# A minibinder on the helix, strands and loops of an NTF2 family protein

The surface this binder covers has an oily middle, where a helix meets the neighbouring strands, and a polar rim made of loops. It belongs to a nuclear transport factor 2 (NTF2) family protein from Bacteroidota, and the sequence used may be just one domain. Every structure and binding outcome here comes from a model, and none has been measured.

Target: MTTLKENVHTLNNLIISHDTLKAMELFYAHDVQMQENEDSPRQGKEACIEHEKMILDLFDLDYILIDQAINEAGNVVFSEWEMNFTNKETGKSSKRIQVSVQHWHEGLIESEKFYYNRSPKKM

Starting minibinder, 86 residues: MNFNFAQKLLSKDTIKELPKAGKSGNAKEKIKKIIKKAAKESGEDLDEEEIPELAEKIEEILKKHSSPDELKKEIKKVVITFYIDN

Modelled complex:
């Protein structure tokens, strides 16, 4: 039996090693719900993987784990990530600091919500 | 509301309208008009450089793709790229 901490360690390593699709395949529940900020949620593992594939087709992505808190009693994981995007077409680089809040159940992620600032419009 | 803007651009009505705009002799200007309408209706504040950039990318998509599903997929890629790069 794997603990939440052990599963999260495996998940982190897959993300850092550029294996996010494998991480999603291993750890997302079939009926997972994924939400970014105030956007409408994305429902289902297949839809979430399809969205991730589209991002990976467009960008190279590097993740740096900044901080993480695991509430084992509540099965909730808070992760702060630095994401570095490189546009494959143009070479333009972008950085996002993002917090993920995951609710786990029986070794799987049943929901994940992402929080990050969108680029402000300056005048 | 970035999602609302993408939702407006990917709506059934817009996906029907875009090929007609793309075939006109004034395609880029008509596509800009569609983008401005979607931005206004969704509360997205696009500046005067962003609208032509999006219009050009959508015009290129319209030259290569005609099915509604293909248009939605390719326009979604353009919107995703726009929000990550900006």
């Amino acid at each position: 039996m794997t603990t939440l901490k052990e599963n999260v360690h495996t998940l982190n390593n897959l993300i850092i090693s550029h294996d996010t699709l494998k991480a999603m395949e291993l750890f997302y529940a079939h009926d997972v719900q994924m939400q970014e900020n105030e956007d409408s949620p994305r429902q289902g593992k297949e839809a979430c993987i399809e969205h991730e594939k589209m991002i990976l087709d467009l960008f190279d992505l590097d993740y740096i784990l900044i901080d993480q808190a695991i509430n084992e009693a509540g099965n909730v994981v808070f992760s702060e990530w630095e994401m570095n995007f490189t546009n494959k077409e143009t070479g333009k680089s972008s950085k996002r600091i993002q917090v993920s809040v995951q609710h786990w159940h029986e070794g799987l992620i049943e929901s994940e919500k992402f929080y990050y600032n969108r680029s402000p419009k300056k005048m | 509301m970035n999602f609302n803007f993408a939702q407006k651009l990917l709506s059934k009505d817009t996906i029907k309208e875009l090929p007609k705009a793309g075939k006109s002799g004034n395609a880029k200007e008509k596509i800009k008009k569609i983008i401005k309408k979607a931005a206004k209706e969704s509360g997205e504040d696009l500046d005067e450089e962003e609208i032509p950039e999006l219009a050009e990318k959508i015009e290129e998509i319209l030259k290569k793709h005609s099915s509604p599903d293909e248009l939605k997929k390719e326009i979604k890629k353009v919107v995703i790229t726009f929000y990550i790069d900006n």

On the target, the helix offers H51, M54, I55 and L58, and the strands offer F59, F85, N87, K92, S94 and R96. One loop runs from E38 to R42, and another carries R118, S119 and K121.

The binder lays helix 5 across the middle, with K76, K77 and I80 against the target's helix and T81, I84 and D85 against its strands. In helix 1, binder F3 rests on target D39 and S40. All mutations below are in the binder, and each mutant is made from and compared with the parent, the best design up to that point.

## The binder's two ends and helix 5

N86S is predicted to bind about as well as the parent. The binder's last residue hydrogen-bonds to target S119 through its backbone, and serine does the same. A bond that needs no side chain would explain the indifference. The parent stays as it is.

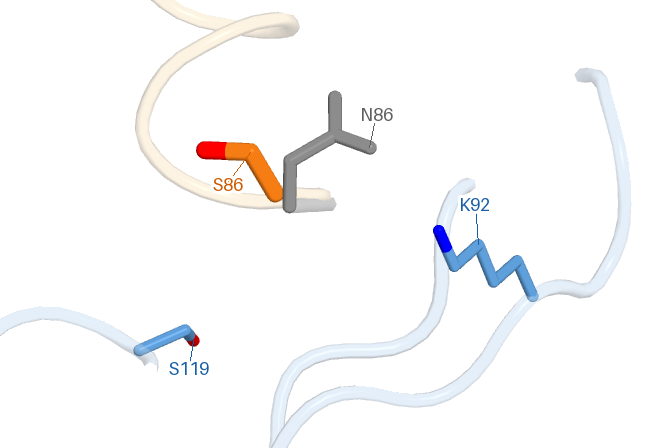
N86S near target K92 and S119, with the old side chain in gray, the new one in orange and target residues in blue. Here and below, any dashes link polar atoms that lie close in one sampled model; the discussion ignores those that don't recur across predictions.

The binder carrying N2P/K76E outperforms the parent in predicted binding. Where N2 only grazes target R118, proline settles against it, while position 76 lies on target M54 as either lysine or glutamate. Binder M1 and F3 gain backbone hydrogen bonds to target E36 and D39 respectively, and F3 reaches target R42, though the salt bridge from binder E50 to target K121 goes. Proline may steady the start of helix 1, but the two mutations share the credit. This mutant becomes the parent.

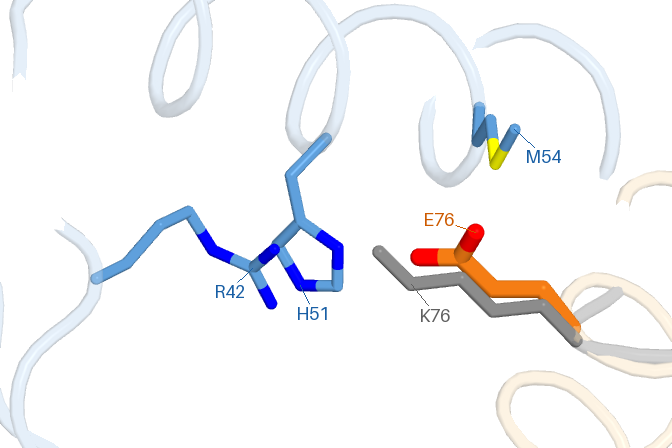
K76E with target R42, H51 and M54.

Following M1S/N4F/K77Q/I84E, the modelled complex is far less stable, and the binder can no longer be placed reliably. In the parent, M1 touches target E36 and H51, N4 hydrogen-bonds to target D39 and S40, and K77 pairs with target D57 while leaning on L58. Binder I84 sits against target F59 and F85. A charge beside those aromatic rings is likely costly, though any of the mutations could contribute.

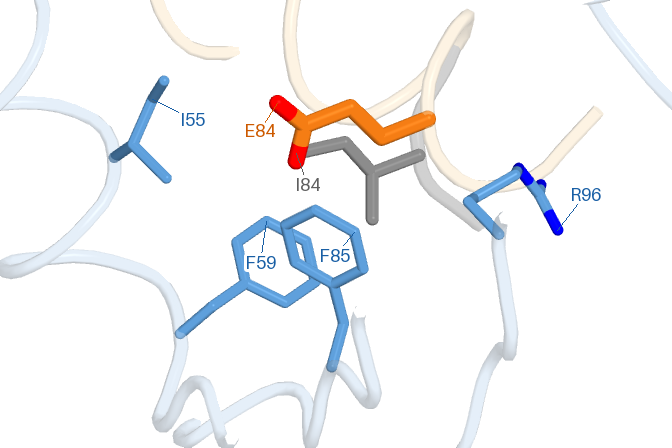
I84E, laid onto the parent's pose, with target I55, F59, F85 and R96.

## Helix 1 and the target's D39 loop

When introduced into this binder, F3R/A6L/S67N/K73Y improves predicted binding. F3 lies along target S40, P41 and R42. Arginine keeps its backbone bond to target D39 and adds hydrogen bonds to the side chain and backbone of S40. That seems to suit a polar loop, despite the like charge of target R42 nearby.

Meanwhile Y73 rests on target M54, which K73 hardly reaches, and binder Q7 gains a hydrogen bond to target S40. Positions 6 and 67 make no lasting contact before or after. R3 and Y73 are the likeliest contributors, but neither is tested alone. All four mutations pass into the new parent.

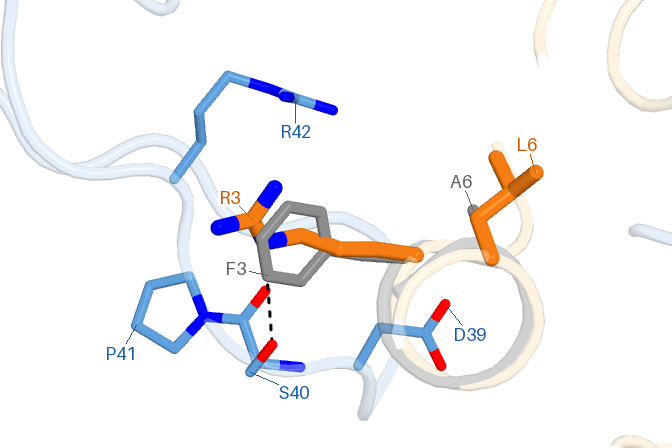
F3R and A6L with target D39, S40, P41 and R42.

N4H/D45Y/E76M/I84E is a probable large impairment, with no dependable placement on the target. It replaces N4, which bonds to target S40, along with E76 on target M54 and D45, which has no steady partner. It also puts glutamate in place of I84 by the target's phenylalanines. Both mutants containing I84E fare badly, but both change N4 too, so the blame remains divided.

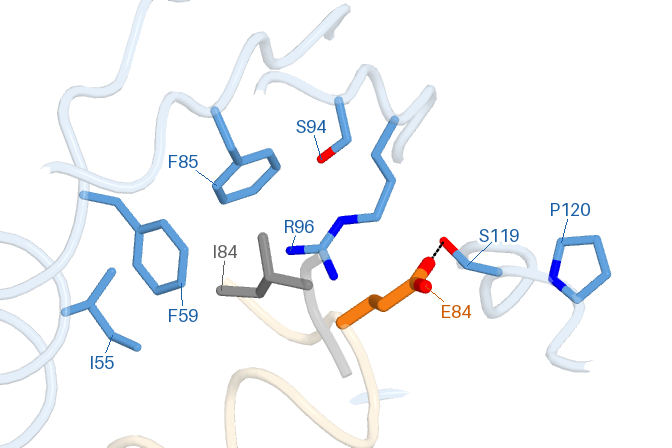
I84E with target I55, F59, F85, S94, R96, S119 and P120.

Once R3W/K77M is made, the predicted interaction is weakened. Tryptophan keeps the backbone bond to target D39 and the contact with R42, but loses arginine's hydrogen bonds to S40. Methionine covers target M54 and L58 just as K77 does. The E50 salt bridge to target K121 returns, while binder M1 and I80 leave target I55. The missing S40 bonds are a plausible cause, and the parent is kept.

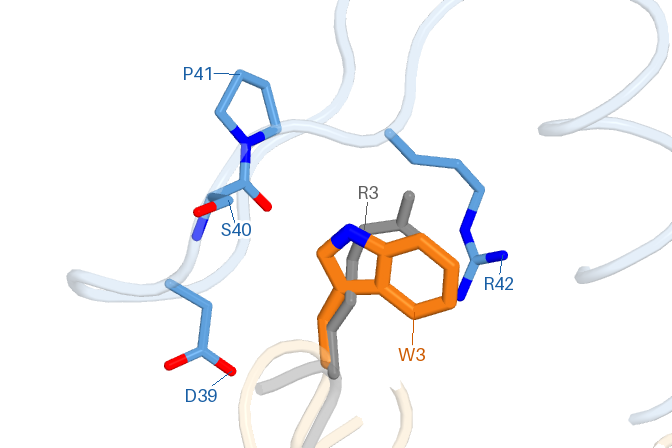
R3W with target D39, S40, P41 and R42.

## Helix 5 across the oily middle

D47S/K77F/I80V/D85G brings a large predicted decline, and the model finds no convincing way to seat the binder. D47 only brushes target K121, but the others are central. Binder K77 and I80 cover the target's helix around M54 and L58, and D85 lies against target F59 and K92 while hydrogen-bonding to N87. Valine shortens the reach at 80 and glycine removes the side chain at 85, so several supports probably go at once.

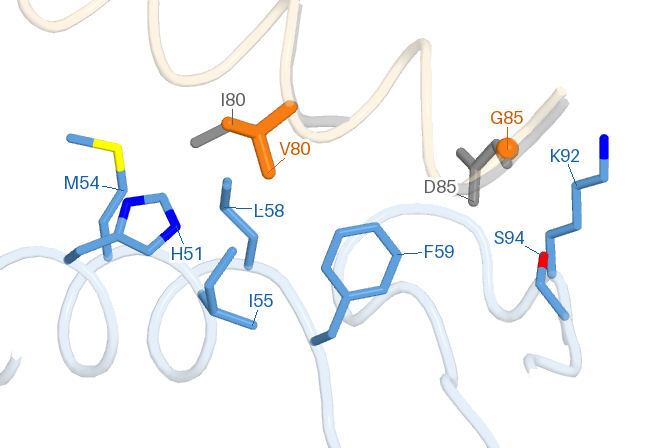
I80V and D85G, laid onto the parent's pose, with target H51, M54, I55, L58, F59, K92 and S94.

With D85Y alone, the binder falls far short of the parent in predicted binding. Tyrosine touches more of the target, spreading over F59, N87 and K92 to S94, and bonds to the backbone of N87 and K92. Yet it gives up aspartate's hydrogen bond to the N87 side chain and its negative charge near K92. This site appears to prefer a compact acid to a broad ring.

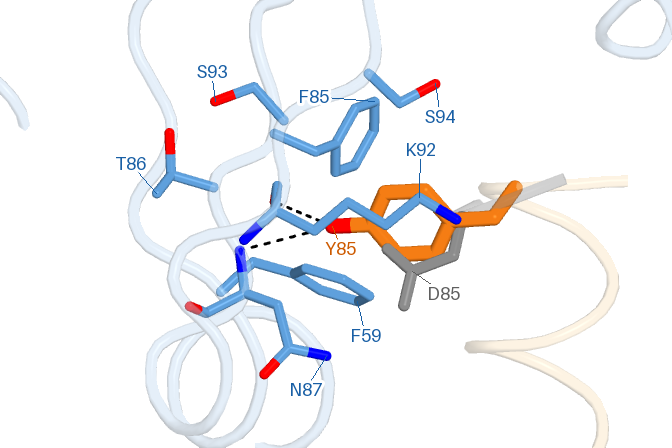
D85Y with target F59, F85, T86, N87, K92, S93 and S94.

Following E44D/D47N/Y73W/I80L, the complex is predicted to be much less stable. The shorter D44 loses the salt bridge that E44 makes with target R118, and N47 loses a faint touch on target K121. Tryptophan still rests on target M54. Leucine at 80 keeps M54 but trades target I55 and L58 for H51. The lost salt bridge and altered fit may both matter, and a new pairing of binder K77 with target D57 does not make up the difference.

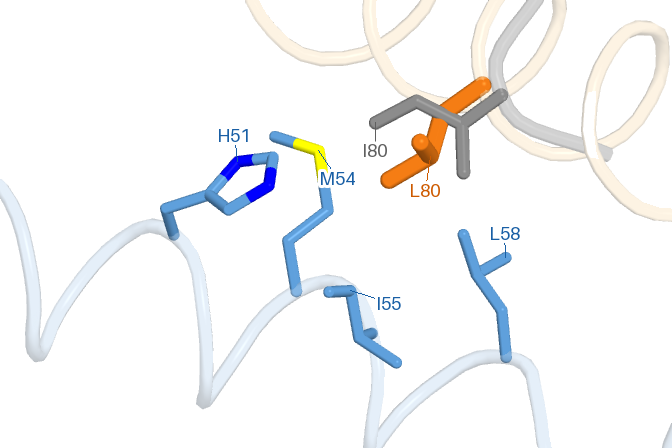
I80L with target H51, M54, I55 and L58.

## The binder's middle loop and the flanks of helix 5

Introducing L46G/D47A impairs predicted binding. L46 has no steady target contact, and the new glycine and alanine only skim the target's tail around K121. Farther off, binder M1 loses its contacts with target E36, H51 and I55. The local contacts explain little, though swapping leucine for glycine might loosen the binder's own loop.

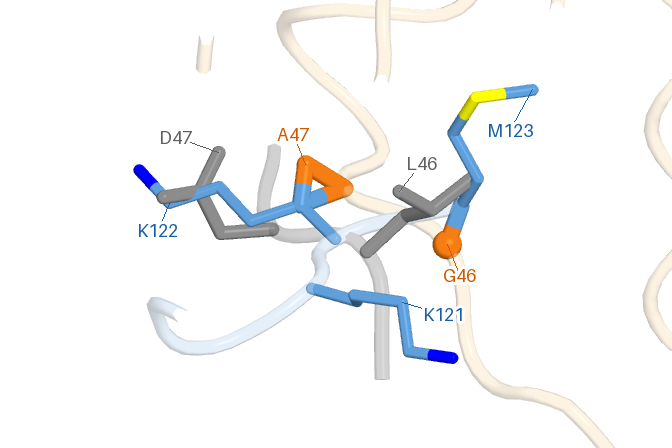
L46G and D47A with target K121, K122 and M123.

For E76Y/D85Q, the prediction is a large loss of binding. Y76 stays on target M54 and adds a hydrogen bond to H51. Q85 keeps aspartate's partners, including the bond to target N87, while binder M1 and I80 slip off target I55. The new contacts look reasonable and do not explain the drop. Like tyrosine, however, glutamine is longer than aspartate and uncharged, which fits a preference for a short acid at 85.

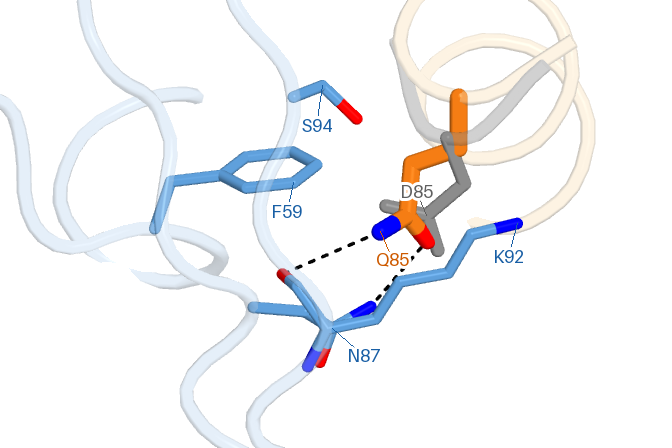
D85Q with target F59, N87, K92 and S94.

Once Y73Q/K77G is made, the predicted interaction is severely undermined, and the binder's position becomes uncertain. Both parent residues lie on target M54, and K77 also covers L58, presumably with the oily stem of its side chain. Losing the ring and the stem would expose this patch, and glycine may also weaken helix 5.

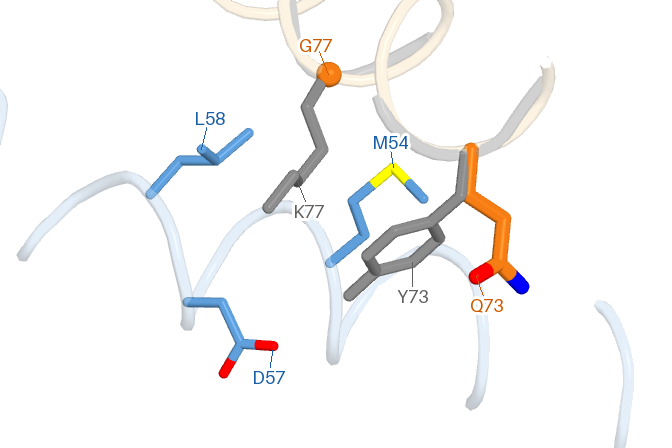
Y73Q and K77G, laid onto the parent's pose, with target M54, D57 and L58.

## Around target S40 and R118

Q7Y causes a large decline in predicted affinity. Glutamine hydrogen-bonds to target S40, whereas tyrosine finds no steady partner. Binder N4 also stops resting on target D39, and I80 leaves target L58. Because this mutation stands alone, it is good evidence that the model prefers glutamine here, probably as a flexible polar partner for S40.

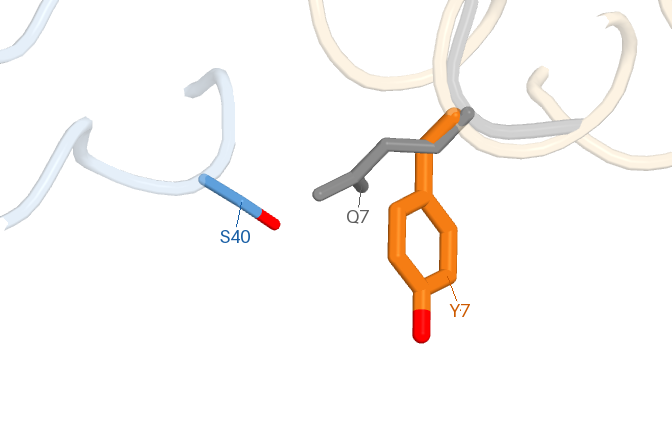
Q7Y with target S40.

The binder carrying R3Y/N4E/K16N/I61V is expected to bind less well than the parent. Y3 lies along the target's D39 loop but, like tryptophan, lacks arginine's hydrogen bonds to S40. E4 keeps a bond to target S40 while losing the one to its backbone and the contact with D39, a fellow acid. Binder Q7 lets go of S40 as well. Positions 16 and 61 have no steady target contact, so the thinner network around S40 is the likeliest explanation.

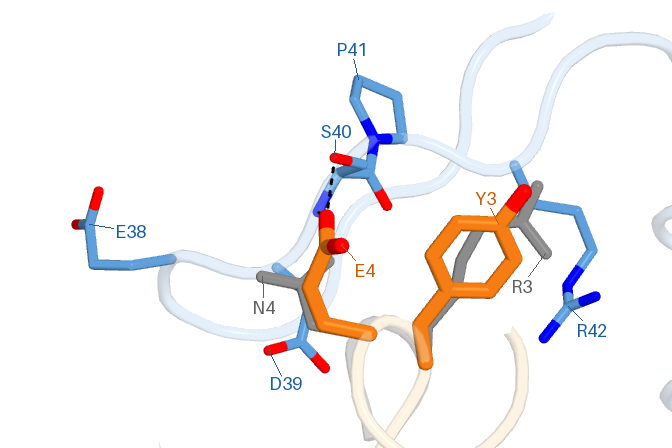
R3Y and N4E with target E38, D39, S40, P41 and R42.

Following D45Q/L46R, the modelled complex is less stable. Neither position holds the target before or after. Binder Y83 gains a hydrogen bond to target Y116, but M1 loses its bond to target R118, and R3 and N4 lose contacts with target D39. Any effect seems indirect, perhaps through the loop's shape or its more positive charge.

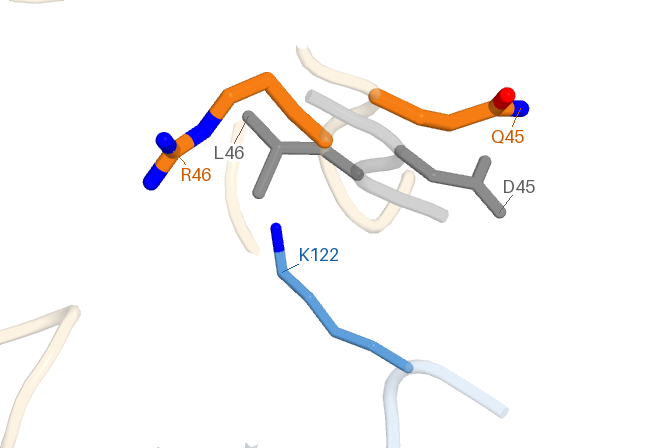
D45Q and L46R with target K122.

When introduced into this binder, L46V/Y83R greatly impairs predicted binding. Valine, like leucine, stays clear of the target. Y83 rests against target R118, and arginine replaces that contact with two positive charges side by side. Binder M1 also comes away from target E36, H51 and I55. Repulsion is a natural suspect, though every mutant that changes L46 does worse, so valine may contribute.

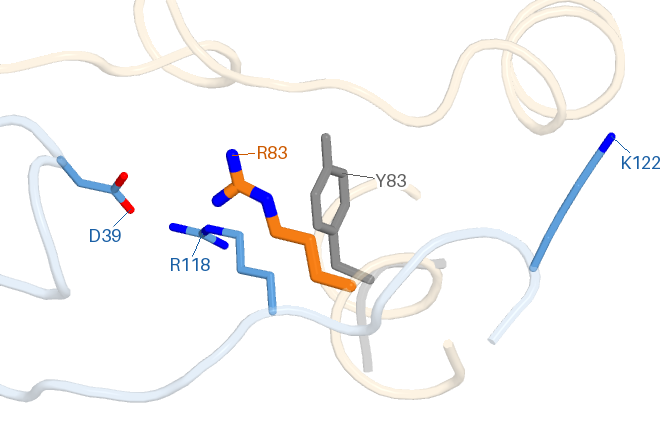
Y83R with target D39, R118 and K122.

M1G is a probable improvement in binding. Methionine touches target H51 and I55, and its backbone bonds to target E36, Y116 and R118. Glycine gives these up for a backbone bond to target D39. Binder N4 gains a hydrogen bond to D39, and E50 forms a salt bridge with target R118, while I80 loses contact with target M54, I55 and L58.

Removing the side chain may let the binder settle more comfortably against the loops. The result also cautions against blaming earlier declines simply on lost M1 or I80 contacts. This mutant becomes the parent.

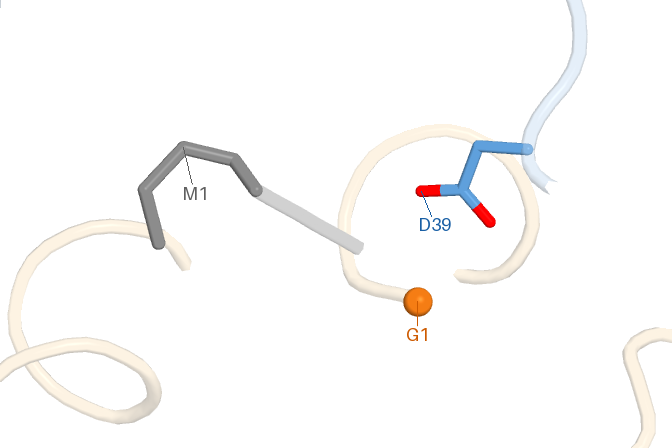
M1G, with the old binder laid onto the new pose, beside target D39.

## What this surface asks of a binder

The best design overall carries M1G/N2P/F3R/A6L/S67N/K73Y/K76E. It is predicted to bind far better than the starting binder, with a confidently modelled interface.

Final sequence: GPRNFLQKLLSKDTIKELPKAGKSGNAKEKIKKIIKKAAKESGEDLDEEEIPELAEKIEEILKKHSNPDELKYEIEKVVITFYIDN

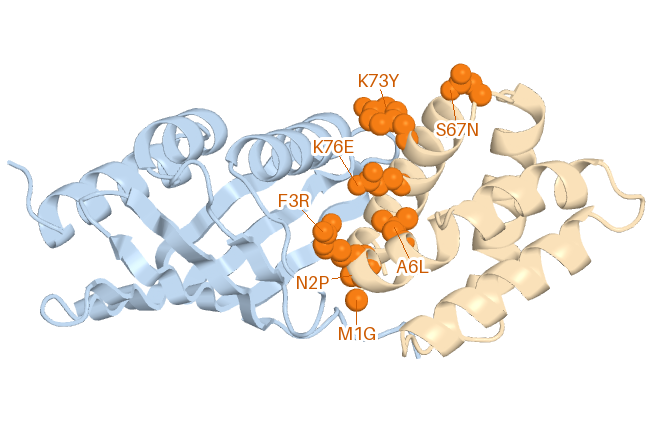
The whole final complex, with the target in pale blue, the binder in pale orange and side chains that differ from the start as orange spheres.

At the target's D39 and S40, the predictions favor hydrogen-bonding side chains: binder R3, N4 and Q7, preceded by glycine and proline. Over target M54 and L58, they favor a ring at 73 and a long side chain such as lysine at 77, with E76 alongside. On the strands, they favor hydrophobic I84 against target F59 and F85, T81 against F59, and the short, acidic D85 by target N87 and K92. Target R118 is well served by the ring of binder Y83 and an acidic partner, finally E50.

The clearest things to avoid are tyrosine at binder positions 7 and 85, and methionine at 1 does less well than glycine. Mutants with several changes also argue, less firmly, against aromatics at 3, glycine at 77, a positive charge at 83, an acid at 84, and replacing L46 or I80. Touching more of this target is not enough, and the predictions favor side chains whose size and charge match their partners.